User: The target is an Imm10 family immunity protein from Streptomyces.

Target sequence: MADRSMPYWTIRHVEIREAVPGQTFTVFLLENDGEDARYFDLQRMLAEPGPQEIDLELDSYCIVSESEGVDYGGLAEVTMLPGRLALHFRPEAVEELELPSEEISLGIDPGIDVHELWAGMQRVLTYGNHLKVPAMRFIRPSEGEAAL

Starting minibinder: QEIDFIRLAPPVPPEPRDSDGKKRKRIIKIKKEHADLIKEELKKQYGVDLDDDDEFEYYDPEENARLIFRFRDGRVRITIEFEN

Backbone model:
Amino acid sequence: MADRSMPYWTIRHVEIREAVPGQTFTVFLLENDGEDARYFDLQRMLAEPGPQEIDLELDSYCIVSESEGVDYGGLAEVTMLPGRLALHFRPEAVEELELPSEEISLGIDPGIDVHELWAGMQRVLTYGNHLKVPAMRFIRPSEGEAAL
Amino acid sequence: QEIDFIRLAPPVPPEPRDSDGKKRKRIIKIKKEHADLIKEELKKQYGVDLDDDDEFEYYDPEENARLIFRFRDGRVRITIEFEN
């Protein structure tokens, strides 16, 4: 009965690192390691937002996609599910990132360490303007399939 | 008060696996509500009067970077291209 729709794409490679040492931290989600891979690059500064970031409303985590679209603070909700990462984007982010929907479900390759991924995502997505921090939920397999 | 454009928060696109000859760049999108602040700051710093569909660029020799300001539909996209 619980029919799983096809994911938008499947995360097969993850990079969690300081993209610019001492300055920026990223969680980089890739469909594969190919040149044409789809991706989401989730970024934050290591330092608190400065006055110019606040004044220009750049005081949130940043999302970059393969479309070269850029959005700040555009996630409303993030849910880690068994084998899936469910992303609910705010309407502005859908336009900026050229997404097909406000609801994006990504598959997760079984080789990915989901706890490491989740920790990195929490670190990025809670940065800056708390009005833009998404609701974040982690649903564990042993707890998530009880009675619906 | 004064905007330091080269220091704005970075989204840095991931480099292609093999990015021979491609410049690193930063792309910043500024909301429509703040586009006038960008225009005013560029006028203050560089003496330019920009309309809603204009483009302006300059080179920052200290950062070895070219900054490109493109205004469209009341928004501004700032592209910073680092030379290497």
């Amino acid at each position: 009965m619980a029919d799983r729709s096809m994911p938008y794409w499947t995360i097969r490679h993850v990079e969690i690192r300081e993209a610019v040492p001492g300055q920026t931290f990223t969680v980089f989600l890739l469909e594969n390691d190919g040149e044409d891979a789809r991706y989401f690059d989730l970024q934050r500064m290591l330092a608190e937002p400065g006055p110019q970031e606040i004044d220009l409303e750049l005081d949130s985590y940043c999302i970059v996609s393969e479309s070269e679209g850029v959005d700040y603070g555009g996630l409303a909700e993030v849910t880690m599910l068994p084998g899936r990462l469910a992303l609910h984007f705010r309407p502005e982010a859908v336009e900026e990132l050229e997404l097909p929907s406000e609801e994006i479900s990504l598959g997760i390759d079984p080789g990915i360490d989901v706890h490491e991924l989740w920790a990195g995502m929490q670190r990025v997505l809670t940065y800056g303007n708390h009005l833009k921090v998404p609701a974040m939920r982690f649903i564990r397999p042993s707890e998530g399939e009880a009675a619906l | 008060q004064e905007i330091d454009f080269i220091r704005l928060a970075p989204p840095v696109p991931p480099e292609p696996r093999d990015s021979d000859g491609k410049k690193r760049k930063r792309i910043i999108k500024i909301k429509k509500e703040h586009a006038d602040l960008i225009k005013e700051e560029l006028k203050k710093q560089y003496g330019v009067d920009l309309d809603d569909d204009d483009e302006f660029e300059y080179y920052d020799p200290e950062e070895n970077a070219r900054l490109i300001f493109r205004f469209r539909d009341g928004r501004v996209r700032i592209t910073i291209e680092f030379e290497n």

Reply: All structures and binding effects here are computed predictions, not experimental measurements.

User: What do the binder swaps p.Ile28Arg and p.Arg75Lys do?

Reply: Predicted affinity is lower, so the starting design remains the baseline. In the binder's first strand, Ile28 rests against target Leu58, whereas arginine only grazes target Tyr72. Binder Lys75 keeps the salt bridge to target Glu96 and adds Glu95, making the lost hydrophobic contact the likelier cost.

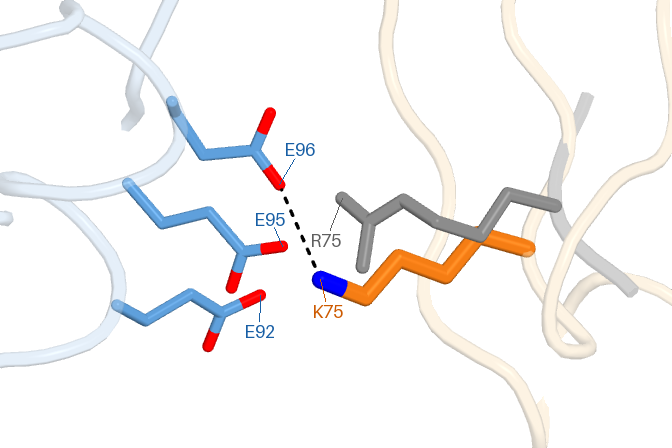
The swap p.Arg75Lys near target Glu92, Glu95 and Glu96, with the old side chain gray, the new orange and target residues blue. Only one of the repeated predictions is pictured each time, with dashes for its possible hydrogen bonds; some don't hold up in repeat predictions, and the text doesn't count them.

User: How about p.Ile3Val with p.Lys25Arg?

Reply: Predicted affinity is essentially unchanged, and the baseline stays. Binder loop position 3 only brushes the target either way, and Arg25 preserves the first strand's salt bridge to target Glu68.

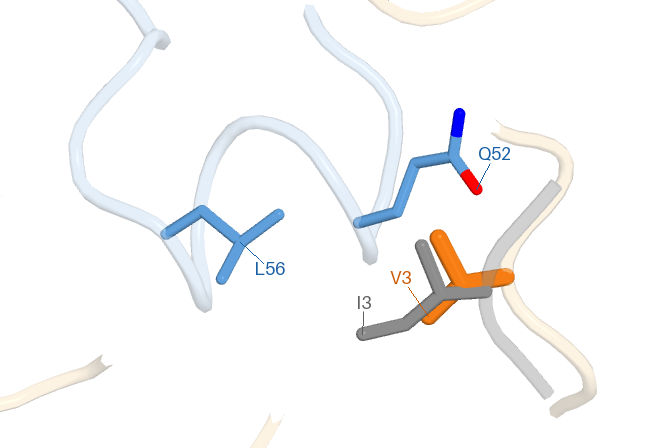
The swap p.Ile3Val beside target Gln52 and Leu56.

User: And p.Asp4Gly with p.Lys25Asp?

Reply: This variant has far lower predicted affinity and cannot be reliably placed on the target. Glycine may loosen the loop where binder Asp4 makes a backbone hydrogen bond with target Gln52, while binder Asp25 may repel target Glu68.

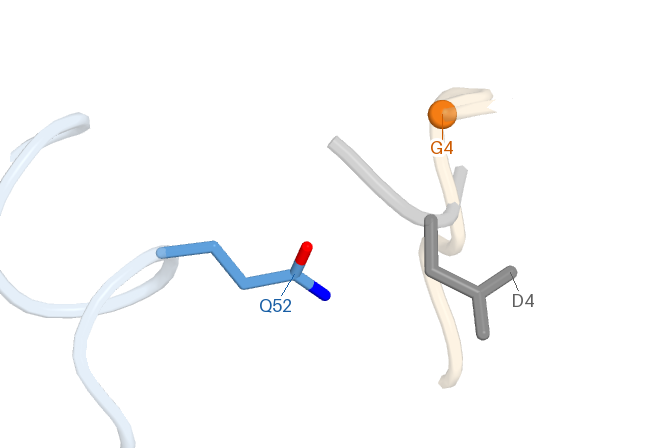
The swap p.Asp4Gly, overlaid on the baseline pose near target Gln52.

User: What happens with p.Ile3Ser and p.Arg75Met?

Reply: Predicted affinity holds about level, so neither is kept. Neither new residue touches the target steadily, and the salt bridge to target Glu96 disappears. The binder shifts, its Arg7 replacing Asp4 in backbone bonding with target Gln52 and its Arg26 meeting target Val70, which may compensate.

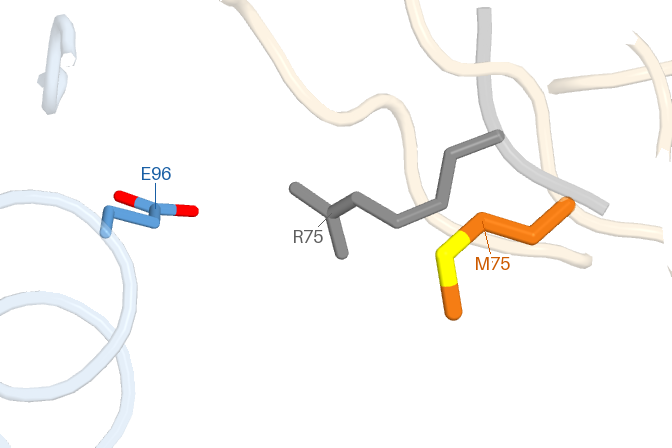
The swap p.Arg75Met near target Glu96.

User: What about p.Lys29Gln with p.His34Lys?

Reply: Predicted affinity is higher, and this becomes the baseline. On the binder's first helix, Lys34 retains histidine's packing against target Leu56 and Glu57, forms a salt bridge with Glu57 and hydrogen-bonds to the backbone of target Asp55. A positive charge plausibly suits this acidic patch. Binder Gln29 trades a salt bridge with target Glu96 for contact with Val70, so either swap could contribute.

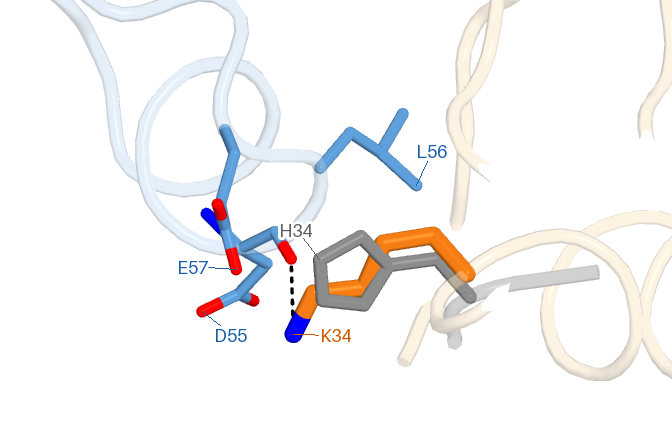
The swap p.His34Lys beside target Asp55, Leu56 and Glu57.

User: How do p.Glu2Asp and p.Ile38Thr fare?

Reply: Predicted affinity is much lower, with no dependable binding arrangement. Binder Glu2 only skims target Gln52, but helix residue Ile38 lies against target Leu56. Smaller, more polar threonine may undermine that packing.

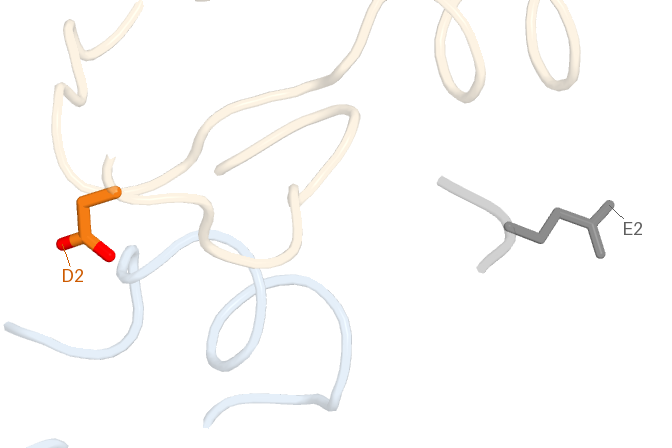
The swap p.Glu2Asp, overlaid on the baseline pose, with no target residue close enough to draw.

User: And p.Asp4Met with p.Arg77Pro?

Reply: The pair lowers predicted affinity. Binder position 4 loses its backbone hydrogen bond with target Gln52, and position 77 loses its bond to the backbone of target Glu68. The binder shifts, taking its Ile28 off target Leu58. Proline, lacking a backbone NH, may also distort the fourth strand.

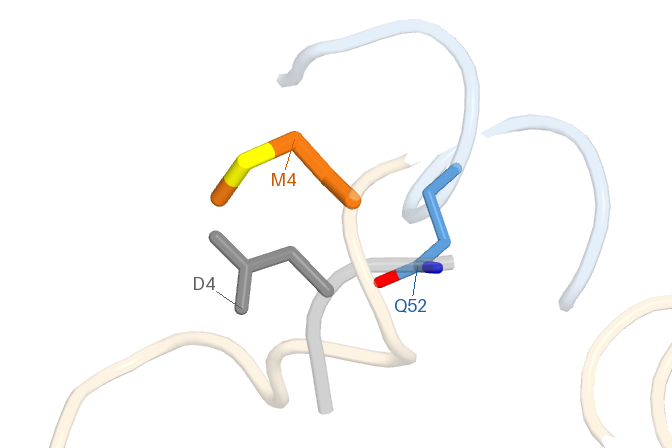
The swap p.Asp4Met near target Gln52.

User: What do p.Pro14Arg and p.Lys23Arg give?

Reply: Higher predicted affinity, so both enter the baseline. Binder Pro14 has no stable contact beforehand, whereas Arg14 reaches three target residues: Glu15 through a salt bridge, Arg17 through a backbone hydrogen bond and Phe28 through packing. Binder position 23 stays unengaged, so Arg14 is the likelier contributor, though it is not tested alone.

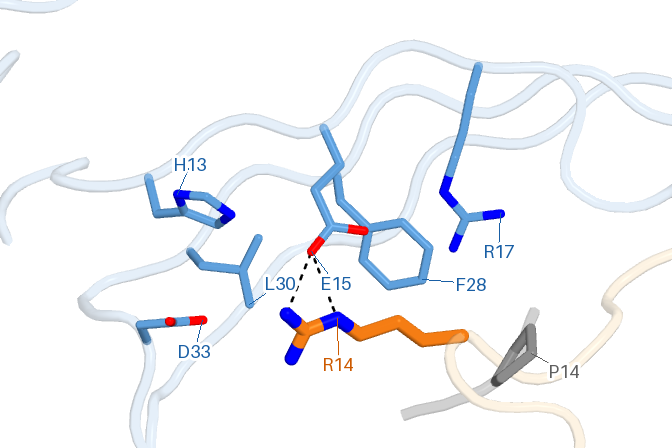
The swap p.Pro14Arg among target residues including Glu15, Arg17 and Phe28.

User: What about p.Ile30Val with p.Lys34Ile?

Reply: Predicted affinity is far lower. Binder Val30 still meets target Leu58, but binder Ile34 keeps only target Leu56, being unable to make lysine's polar bonds to Asp55 and Glu57. The binder moves, and its Pro11 and Val12 lose target Cys62 and Gln43, respectively.

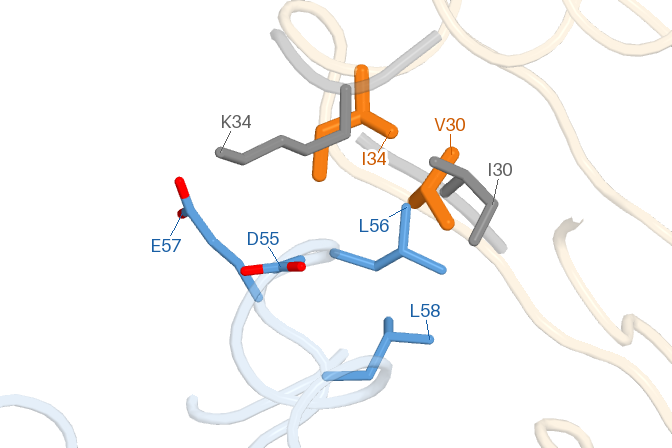
The swaps p.Lys34Ile and p.Ile30Val beside target Asp55 through Leu58.

User: And p.Gln29Tyr with p.Arg75Glu?

Reply: Predicted affinity comes out lower. Binder Arg75 forms salt bridges with target Glu95 and Glu96, whereas glutamate puts a negative charge near Glu96, probably repelling it. Binder Tyr29 touches target Glu96 but loses Val70, and the pose shifts.

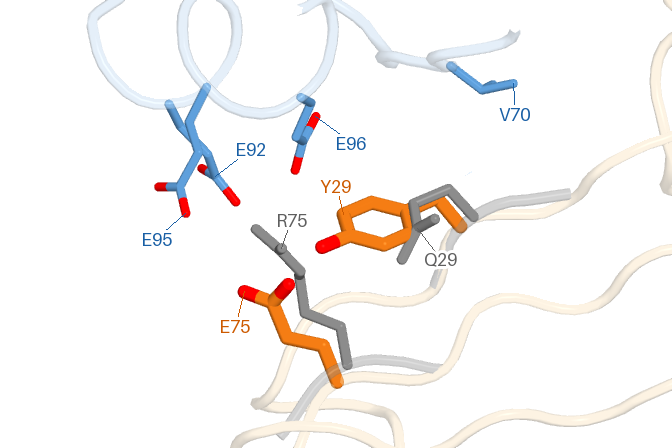
The swaps p.Gln29Tyr and p.Arg75Glu near target Val70, Glu92, Glu95 and Glu96.

User: What does p.Ile27Tyr do?

Reply: It leaves predicted affinity about the same and is not kept. This binder strand position loses its packing against target Val70, while binder Pro10 gains contact with target Glu53. The isoleucine contact appears dispensable.

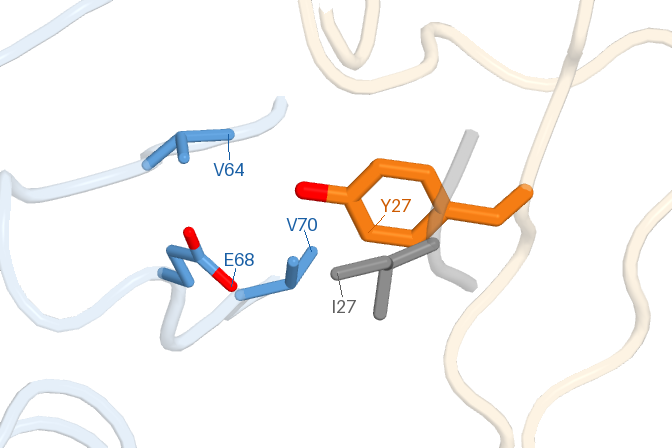
The swap p.Ile27Tyr near target Val64, Glu68 and Val70.

User: How about p.Pro10Gly with p.Val12Asp?

Reply: Predicted affinity hardly moves, and the baseline stands. Binder Val12 touches target Val20 and makes a backbone hydrogen bond with Gln43; aspartate does neither. Binder Gly10 loses proline's faint contacts with target Met45 and Tyr72. A new backbone bond between binder Glu2 and target Gln52 may offset some of this.

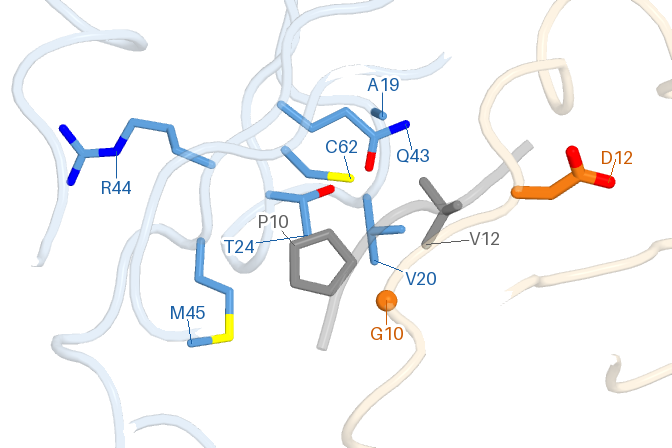
The swaps p.Val12Asp and p.Pro10Gly near target residues including Val20, Gln43 and Met45.

User: And p.Pro10Gly alone?

Reply: Predicted affinity is higher, making this the baseline. Glycine only grazes target Cys62 and Tyr72, but binder Ala9 gains packing against target Met45 and Glu53, and binder Ile3 against target Leu56. Removing proline's rigid ring may let the loop settle. The comparison also suggests that p.Val12Asp cancels this benefit in the previous variant.

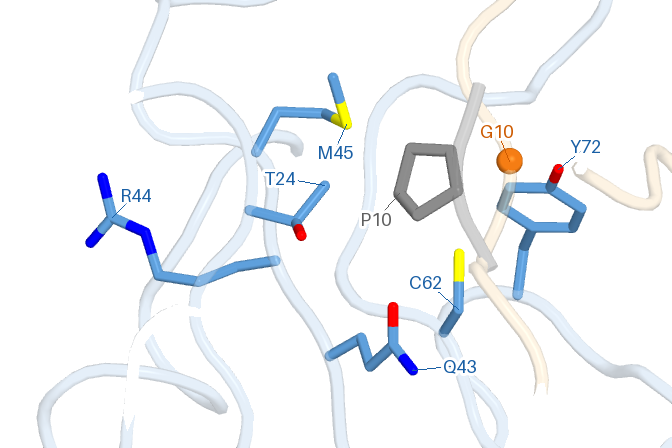
The swap p.Pro10Gly among target residues including Met45, Cys62 and Tyr72.

User: What happens with p.Ser19Lys and p.Lys25Ile?

Reply: Together they lower predicted affinity. Neither binder position holds a steady target contact in the current baseline or the variant, so the contacts do not explain it.

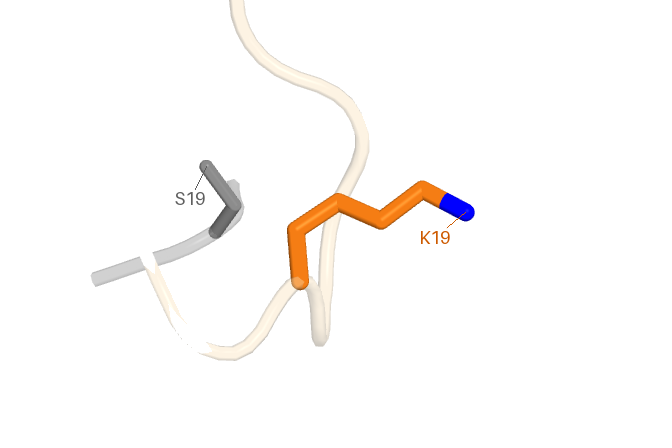
The swap p.Ser19Lys, with no target residue close enough to draw.

User: How do p.Gln29Tyr and p.Arg75Glu fare on this baseline?

Reply: Here predicted affinity is far lower. Binder position 29 moves from target Val70 to Glu96, and position 75 loses both salt bridges. The pose shifts, pulling binder Ala9 away from target Met45 and Glu53, which may explain the larger penalty.

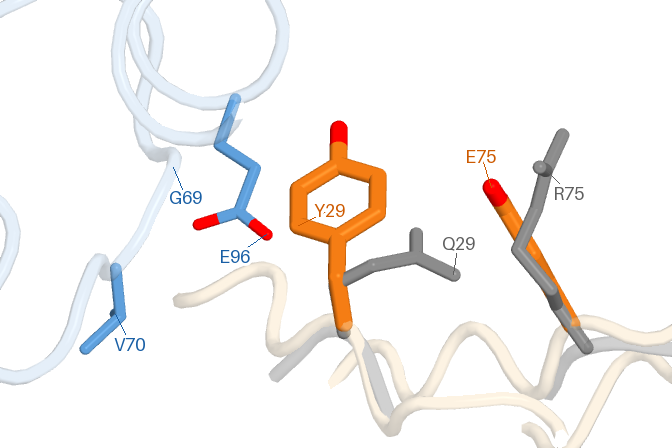
The swaps p.Gln29Tyr and p.Arg75Glu near target Gly69, Val70 and Glu96, with the old binder overlaid on the new pose.

User: And p.Ala9Gln with p.Val12Leu?

Reply: Predicted affinity is much lower, so the baseline stays. Binder Gln9 keeps alanine's packing but loses the backbone hydrogen bond with target Tyr72. Binder Leu12 loses target Val20, and binder Pro11 leaves target Val70. Larger side chains may fit this loop poorly, though neither swap is isolated.

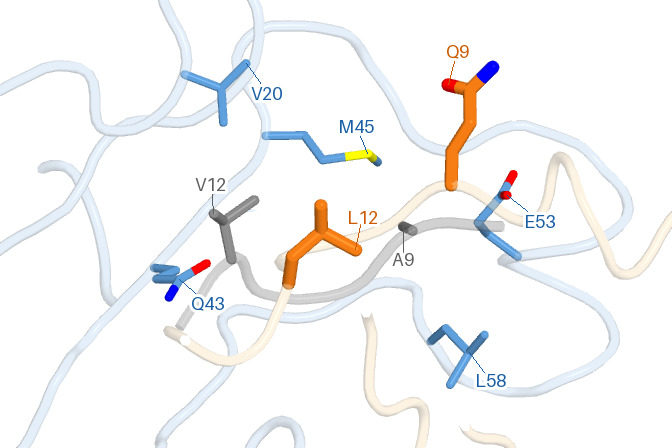
The swaps p.Ala9Gln and p.Val12Leu near target Val20, Gln43, Met45, Glu53 and Leu58.

User: Which design is best overall?

Reply: The one carrying p.Pro10Gly, p.Pro14Arg, p.Lys23Arg, p.Lys29Gln and p.His34Lys. Its predicted affinity is far higher than the starting design's, and its interface is confidently modelled.

Final sequence: QEIDFIRLAGPVPREPRDSDGKRRKRIIQIKKEKADLIKEELKKQYGVDLDDDDEFEYYDPEENARLIFRFRDGRVRITIEFEN

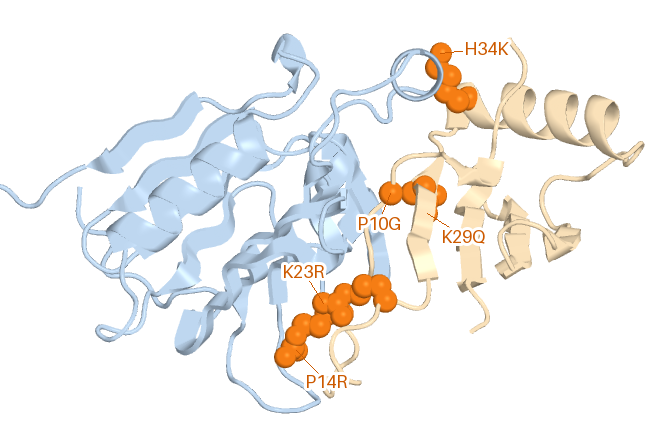
The final complex, with the target pale blue, the binder pale orange and changed side chains as orange spheres.

User: What does this target want from a binder?

Reply: The predictions favor a close-fitting loop, with binder Asp4, Ala9 and Val12 making backbone hydrogen bonds to target Gln52, Glu53, Tyr72 and Gln43. Glycine suits binder position 10, the only gain traced to a single swap, and arginine appears to suit 14, against target Phe28.

They also favor hydrophobic cover for target Leu56 and Leu58, supplied by binder Ile3, Leu8, Ile28, Ile30, Leu37 and Ile38. Binder Pro11 and Gln29 lie against target Val70. Positive side chains face the acidic patches: binder Lys34 by target Asp55 and Glu57, and binder Arg75 by target Glu95 and Glu96, although a variant with methionine at 75 is tolerated.

Judging from paired swaps, the binder changes to avoid are negative charge at 12, 25 or 75, polar residues at 28 or 38, isoleucine at 34, proline at 77 and extra bulk at 9 and 12 together.